Worked variants of a nanobody on a bacterial C-terminal sorting domain protein

One aspartate gives this site its character: an acidic residue on a strand, set among greasy and aromatic neighbours. A good binder has to satisfy its charge and cover the oily surface around it. The target is the Secretion system C-terminal sorting domain-containing protein from Cecembia lonarensis, and the sequence shown may be only one domain of it.

Target sequence: MVYQDGSNLLSSIVAIKVLERPEPIITLGYVLKENQNSHLNSVQLDVNFKHLKTPVQQVAFYVNDVFLGSSNSFPFTYIWDYVLPGSYRVKAIATDDFGGELVSDYIMVEIDQPNATQEEQGPLLINYSIGPNPTLDYLNLLFDSLESGWDIEVDIIGMSGDQAESYRTIMIGNEVTLDLGHLRPGSYLIYLKGSQKQFPVKRFVKR

The binder is a nanobody, a single antibody domain with three variable loops (CDR1 to CDR3) on a framework. Residues are numbered sequentially along each chain, not by an antibody scheme.

Starting binder, the first template: DVQLVESGGGLVQPGGSLRLSCAASESISSSDIMAWYRQGPGEQRELVAVIFSGGALEYADSVKGRFTISRDNAKNMVYLLMSNLRPEDTAVYYCNRRGDNPWGQGTQVTVSS

Predicted complex (target, then binder):
């Protein structure tokens, strides 16, 4: 028979591995979620455990050392809704039925506010230009920022109500070219949406 | 196709208010483009207000500051709150999804002293 520390045998230890009993660890992580019911982010808080000695009964979450909320069942996930832009220190405390506590390291949760004056007006507004207008088959969108690889949602609606469509496209460099050859002649509005980005509505004429 | 039924129109004095309702026969997605159009006597149908798929709102210049479009997806309803109504707002008002659904019968709004 082998004890964990291996030394309880009075005379010798035969083929004994001393198993290390490391202290329990709780690791806190997060994932940002877009809240469809508000302009603010949601943060999913997740925990992982290593080397538990007793079952966890509750995990309590703290933001800037203020109690946020708790989860009482596996996997002990907590959804933190309506998070304003800013920098937050978050920790988790797991408890068992015997008053034992396991405290995580702090993590920093960063919610982007690229321009503080836009916080009350929603996501970052990114200007762009369109051309040609009037257009025949193709409309080019040229953005002020230099970003590539975004999925951009495009909404187009006719001013007289005869056509509307919504689809996704990918920005290459700082521009997108839209194939509008299928649209009937008329006046249209175009609205663009990217993740945490807002764009001005534009008007164009299709010939 | 989603069936859309407009209601809430009527006769109102200048400066008055009305709320138009649009009931959908099936669920409205938050990604659907929802819009109100109107057609006055002898005129072409024109866009009044729109909710884009991302939730952004846009209004015709003639109604900005007076009209508000909203939706309640749990009830499959779209609304147009009209205030400070003027005689030139007299029209049949139509609700539409994505701009190319079949048009309903609309609801008549008449602004007259």
């Amino acid at each position: 028979m082998v004890y964990q520390d291996g030394s309880n045998l009075l005379s010798s230890i035969v083929a004994i591995k001393v198993l290390e009993r490391p202290e329990p660890i709780i690791t806190l992580g997060y994932v940002l979620k877009e809240n469809q019911n508000s302009h603010l982010n949601s943060v999913q808080l997740d925990v992982n455990f290593k080397h538990l000695k007793t079952p966890v009964q509750q995990v309590a979450f703290y933001v800037n050392d203020v109690f946020l909320g708790s989860s009482n069942s596996f996997p002990f996930t907590y959804i933190w809704d309506y998070v304003l832009p800013g920098s937050y220190r978050v920790k988790a405390i797991a408890t068992d039925d015997f008053g034992g506590e396991l405290v995580s390291d702090y993590i920093m949760v960063e919610i982007d506010q690229p321009n503080a004056t836009q916080e009350e007006q929603g996501p970052l507004l990114i200007n762009y230009s369109i051309g040609p207008n009037p257009t025949l088959d193709y409309l080019n969108l040229l953005f002020d920022s230099l970003e590539s690889g975004w999925d951009i949602e495009v909404d187009i609606i006719g001013m007289s109500g005869d056509q509307a469509e919504s689809y996704r496209t990918i920005m290459i460099g700082n521009e997108v070219t839209l194939d509008l050859g299928h649209l009937r002649p008329g006046s249209y509005l175009i609205y663009l949406k990217g993740s945490q980005k807002q764009f001005p509505v534009k008007r164009f004429v299709k010939r | 196709d989603v069936q859309l039924v407009e209601s809430g129109g009527g006769l109102v004095q200048p400066g008055g208010s009305l709320r138009l309702s649009c009931a959908a026969s099936e669920s409205i997605s938050s990604s659907d483009i929802m819009a109100w159009y109107r057609q006055g006597p002898g005129e072409q149908r024109e866009l009044v207000a729109v909710i884009f798929s991302g939730g952004a709102l846009e209004y015709a210049d003639s109604v900005k500051g007076r009209f508000t479009i909203s939706r309640d997806n749990a009830k499959n309803m779209v609304y147009l709150l009209m205030s400070n109504l003027r005689p030139e707002d007299t029209a049949v008002y139509y609700c539409n999804r994505r701009g190319d659904n079949p048009w309903g019968q609309g609801t008549q709004v008449t602004v007259s002293s």

The aspartate is Asp155. Around it lie Ile157, Leu189, Tyr191 and Val201, with Lys193 close by and a loop from Met159 to Asp162 alongside. In the starting model, the binder's CDR1 and CDR2 cover the strands, while its Tyr37, Leu47 and Trp103 meet the loop region. Structures and outcomes alike are computed: the binding labels come from judging predicted interfaces, not from measurement.

1. Binder Phe52, in CDR2, packs against target Asp155, Ile157, Leu189, Tyr191 and Val201. Its neighbour Ser53 hydrogen-bonds to Asp155 through both backbone and side chain. What do the mutations Phe52→Ile and Ser53→Asn do together?
Result: Predicted binding is far weaker, and the template stays. The model cannot place this variant reliably, so no new contacts can be read. Losing the aromatic ring from the oily patch is a likely cost, but the pair does not separate the two mutations.

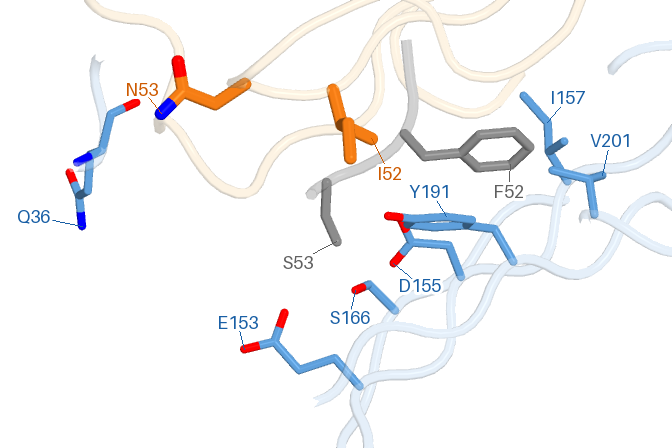
Phe52→Ile and Ser53→Asn near target Asp155, Ile157 and Tyr191, with old side chains gray, new ones orange and target residues blue. These views use one predicted model apiece and draw its polar contacts as dashes; the discussion ignores those that don't recur across predictions.

2. Ile33, in CDR1, packs on Asp155, close to where Ser53 makes its hydrogen bonds. How does the template respond to Ile33→Ser with Ser53→Leu?
Result: Computed binding goes down sharply, so neither mutation is kept. Again the pose is too uncertain to interpret. One probable factor is that a leucine side chain cannot hydrogen-bond to Asp155 as serine does.

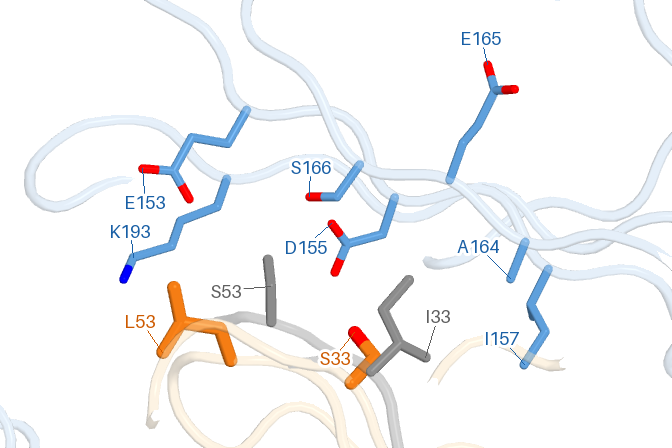
Ile33→Ser and Ser53→Leu near target Asp155, Ile157 and Lys193.

3. Two glycines sit at the edge of contact: Gly54 in CDR2 lightly meets Asp155, Tyr191 and Lys193, and Gly99 in CDR3 lightly meets Asp162, Gln163 and Ala164. Can they take side chains, as Gly54→Ser and Gly99→Arg?
Result: Predicted binding is weaker, and the template is unchanged. No dependable contacts emerge for either new residue. The long, charged arginine may be hard to accommodate, though the serine could share the blame.

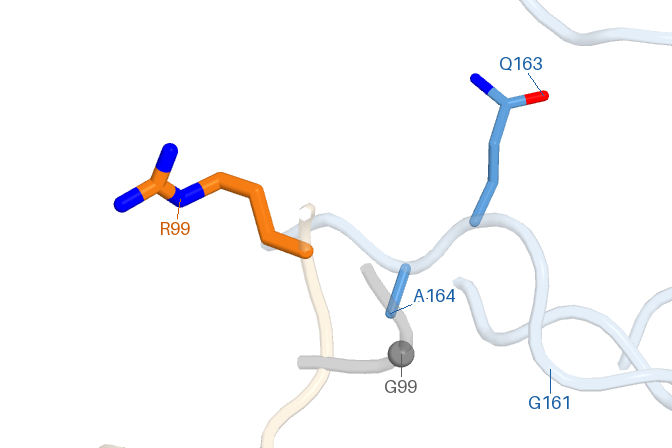
Gly99→Arg near target Gly161, Gln163 and Ala164.

4. What if Phe52, with its broad packing on the strands, becomes acidic through Phe52→Asp, while Gly99, still only grazing the target, changes through Gly99→Asn?
Result: This variant falls far below the template in computed binding and is dropped. Its placement is not trustworthy. Asp52 would bring a negative charge to an oily patch that already holds Asp155, which probably hurts; the share due to Asn99 is unknown.

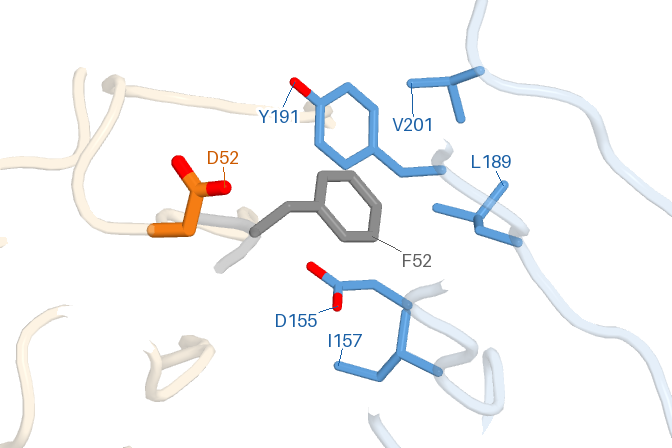
Phe52→Asp near target Asp155, Ile157, Leu189, Tyr191 and Val201.

5. Leucine is greasy like phenylalanine but has no ring. Does Phe52→Leu serve in the same pocket of contacts, when combined with Gly54→Tyr at the lightly touching glycine next door?
Result: It does not appear to: predicted binding is much weaker, with no reliable pose, and the template stands. Greasiness without an aromatic ring may not be enough at position 52, although the bulky Tyr54 could also be responsible.

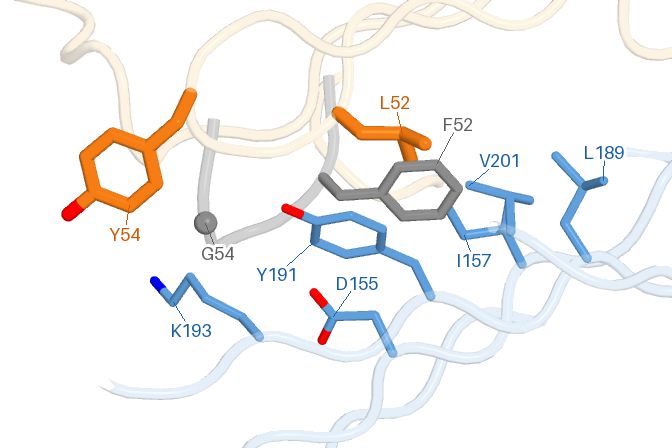
Phe52→Leu and Gly54→Tyr near target Asp155, Leu189, Tyr191 and Lys193.

6. Asp100, in CDR3, only grazes target Asp162. Does the single mutation Asp100→Gly matter?
Result: Hardly. Computed binding stays about level, and the template is kept as it was. Gly100 forms a backbone-to-backbone hydrogen bond with Gly161. The old side chain made so little contact that losing it probably costs little.

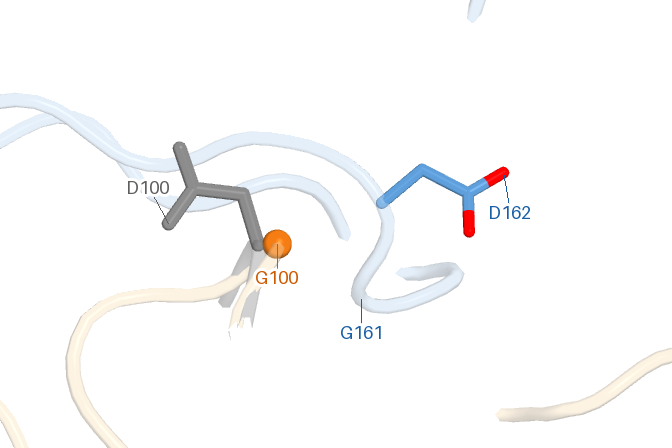
Asp100→Gly near target Gly161 and Asp162.

7. Return to CDR2, where Ser53 holds Asp155 by backbone and side chain, and Ala56 packs on Tyr191. What follows from Ser53→Thr with Ala56→Tyr?
Result: Predicted binding is stronger, and both mutations carry forward into a new template. Thr53 keeps the bonds to Asp155, packs on it, and adds a side-chain hydrogen bond to Lys193. Tyr56 reaches Val201 as well as Tyr191. Elsewhere, Arg45 gains a backbone hydrogen bond to Ser160, and Leu47 packs on Ile157. The larger aromatic side chain at 56 plausibly covers more of the oily surface, but the gain belongs to the pair.

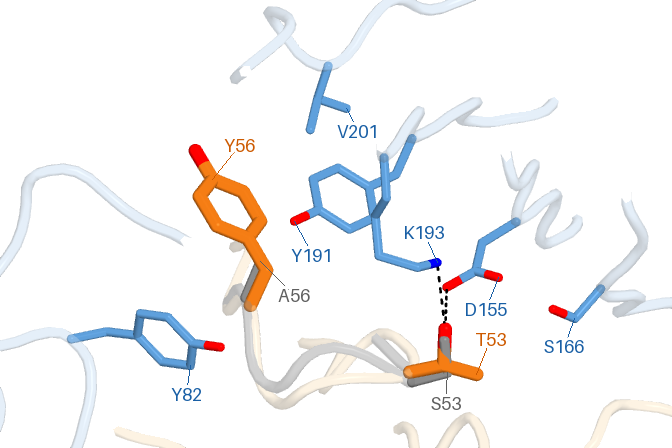
Ser53→Thr and Ala56→Tyr near target Asp155, Tyr191, Lys193 and Val201.

8. Ser30, in CDR1, has no steady contact with the target. Can Ser30→Glu, made alone, change anything?
Result: Computed binding goes up, and Glu30 joins Thr53 and Tyr56 in the template. Yet Glu30 has no steady target contact either. The pose shifts, with Tyr37 no longer packing on Ile157 and Leu81 no longer on Val66. The contacts do not explain this improvement.

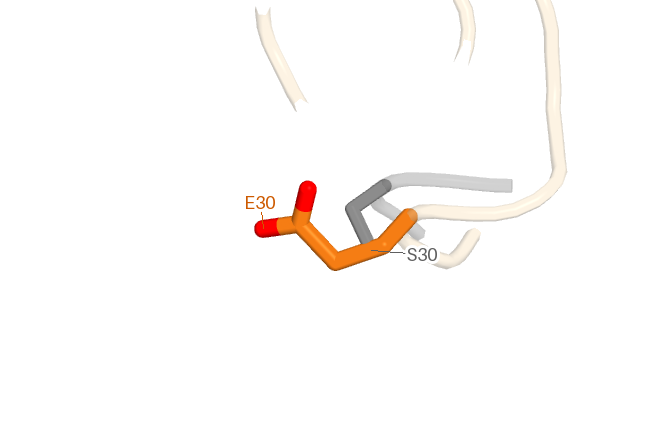
Ser30→Glu, with no target residue close enough to be drawn.

9. In the current template Ile33 packs on Asp155, and Tyr56 packs on Leu40, Tyr191 and Val201. What happens with Ile33→Thr and Tyr56→Phe?
Result: Predicted binding drops a long way, and the template remains. The pose moves: Thr33 only grazes Asp155, Ile157 and Tyr191, while Phe56 packs on Val63 and Val66 instead. Tyr37 loses its hydrogen bond to the backbone of Gly158 and its packing on Ser160 and Gly161. New contacts from Glu30, Arg45 and Phe52 do not make up for this. The smaller, more polar Thr33 may loosen the fit, but the pair leaves that open.

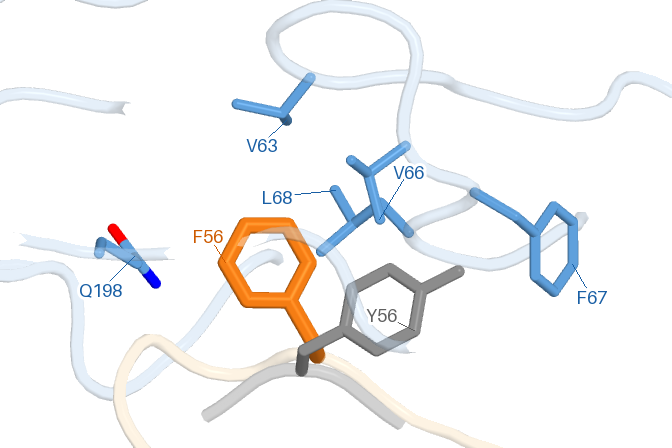
Tyr56→Phe near target Val63, Val66, Phe67 and Leu68.

10. Ala35, in CDR1, lightly touches Ile157, and Arg98, in CDR3, shares a backbone-to-backbone hydrogen bond with Ala164. How do Ala35→Phe and Arg98→Ser fare?
Result: Far worse than the template in computed binding, so both are discarded. The model gives no reliable placement. A large phenylalanine in place of a small alanine may crowd the interface, though Ser98 cannot be cleared.

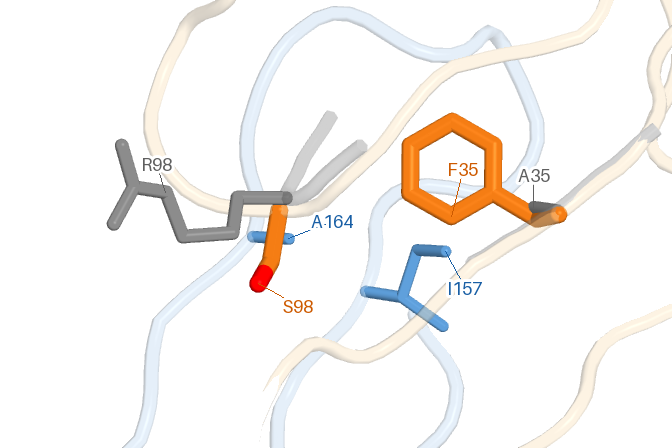
Ala35→Phe and Arg98→Ser near target Ile157 and Ala164.

11. Ile33 against Asp155 can be tested alone with a very close relative. Does Ile33→Val pass?
Result: No; predicted binding is far weaker, and Ile33 stays. The pose is again unreliable. Valine is just slightly smaller and equally greasy, so the likeliest reading is that the site needs isoleucine's full size here.

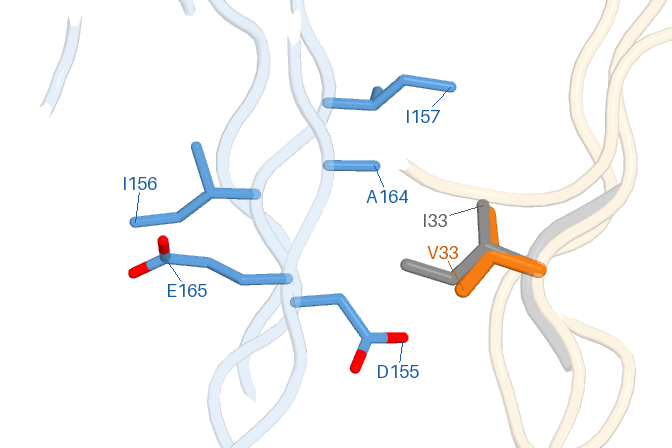
Ile33→Val near target Asp155, Ile156 and Ile157.

12. Thr53 bonds to Asp155 and Lys193, and Tyr56 packs on Leu40, Tyr191 and Val201. What if both return to their original residues, Thr53→Ser and Tyr56→Ala, while Glu30 remains?
Result: Computed binding falls heavily, and the template holds. Ser53 still bonds to Asp155 but no longer to Lys193, and Ala56 touches only Tyr191, in a shifted pose. Lost aromatic packing at 56 is a reasonable suspect, with the two mutations still inseparable.

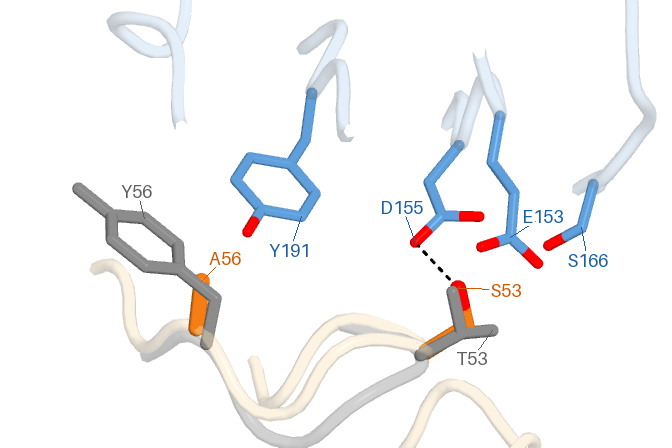
Thr53→Ser and Tyr56→Ala near target Asp155 and Tyr191.

13. Val50, in CDR2, lightly touches Ile157, and Gly99 lightly touches Asp162, Gln163 and Ala164. What do Val50→Ile and Gly99→Asp bring?
Result: A large loss in predicted binding; the template is untouched. No confident contacts can be read. Asp99 would put a negative charge near Asp162, a plausible penalty, but Ile50 may contribute too.

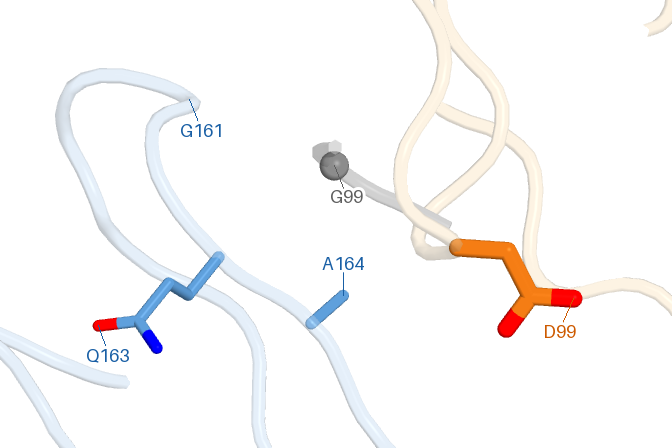
Gly99→Asp near target Gly161, Gln163 and Ala164.

14. Arg98 meets Ala164 through its backbone. Does the side chain matter, if Arg98→Gln is the only mutation?
Result: Computed binding goes down, though not drastically, and Arg98 is retained. The pose shifts, leaving Gln98 with only a light touch on Ala164 and no backbone hydrogen bond. That lost bond may account for the drop.

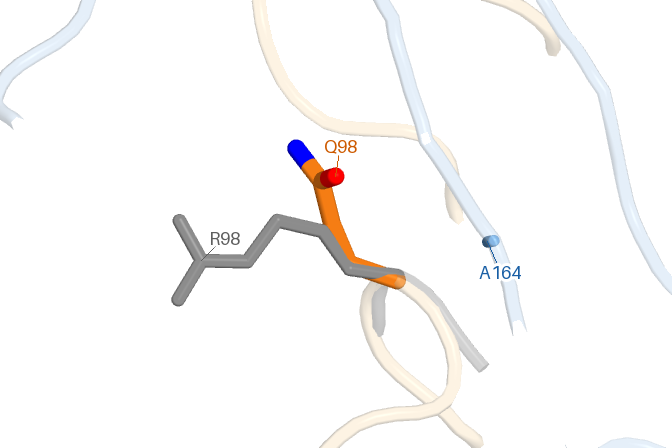
Arg98→Gln near target Ala164.

15. Tyr56 packs on Leu40, Tyr191 and Val201; Asp100 only brushes Asp162. What is the effect of Tyr56→Phe with Asp100→Leu?
Result: Predicted binding is weaker, and neither mutation enters the template. Phe56 keeps Tyr191 and Val201 but loses Leu40, while Leu100 has no steady contact in the shifted pose. A greasy Leu100 without a partner probably gains nothing, and the missing hydroxyl at 56 may also count.

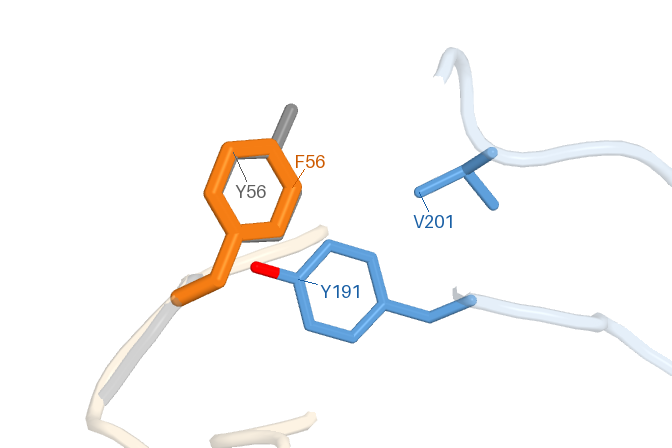
Tyr56→Phe near target Tyr191 and Val201.

16. Arg98 still holds Ala164 by its backbone, beside the lightly touching Gly99. What do neighbouring asparagines do, through Arg98→Asn and Gly99→Asn?
Result: Predicted binding is stronger, and both mutations are adopted. Asn98 only grazes Ala164, but Asn99 packs on Ile157, Gly161, Gln163 and Ala164, and its side chain hydrogen-bonds to the backbone of Gln163. An uncharged polar side chain seems to suit this spot, although the gain is shared by the pair.

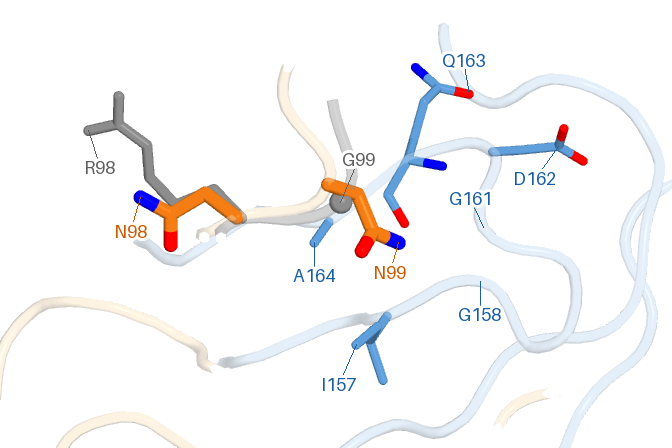
Arg98→Asn and Gly99→Asn near target Ile157, Gly161, Gln163 and Ala164.

The last template is the overall best, with far stronger computed binding than the start. It carries Glu30, Thr53, Tyr56, Asn98 and Asn99.

Final binder: DVQLVESGGGLVQPGGSLRLSCAASESISESDIMAWYRQGPGEQRELVAVIFTGGYLEYADSVKGRFTISRDNAKNMVYLLMSNLRPEDTAVYYCNRNNDNPWGQGTQVTVSS

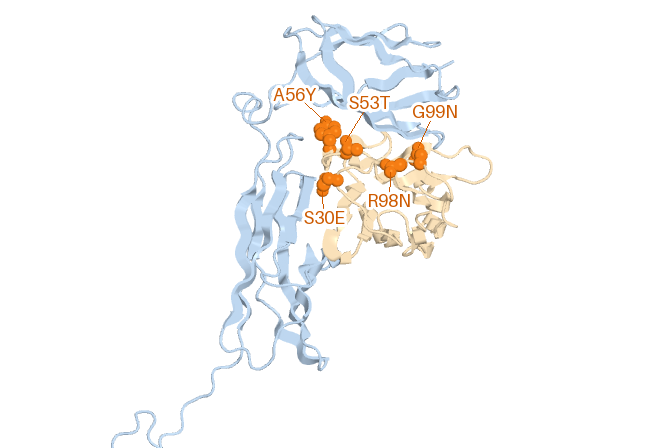
The whole final complex, with the target pale blue, the binder pale orange, and the side chains that differ from the start as orange spheres.

What does this target want from a binder? The predictions favor a snug, greasy residue at 33, where isoleucine outdoes even valine, and an aromatic ring at 52, where isoleucine, leucine and aspartate all appear in losing pairs. At 53 they favor a small hydroxyl side chain that can bond to Asp155, with threonine also reaching Lys193. At 56 they favor tyrosine over alanine or phenylalanine, though every test there was paired.

In CDR3, asparagine at 99 works alongside asparagine at 98, while arginine and aspartate at 99 occur in weaker variants. Asn99 also appears in a losing pair with Asp52, so its benefit may depend on its surroundings. Position 100 tolerates glycine. Framework residues Tyr37, Arg45 and Leu47 hold the Ile157 to Gly161 stretch in the final model, and are sensibly left alone, though none was tested.

The predictions advise against acidic side chains facing Asp155 or Asp162, and against shrinking Ile33. They also urge caution with bulk at 35 and 54, where the evidence comes only from pairs. Glu30 helps without any visible contact, a reminder that contacts do not explain everything.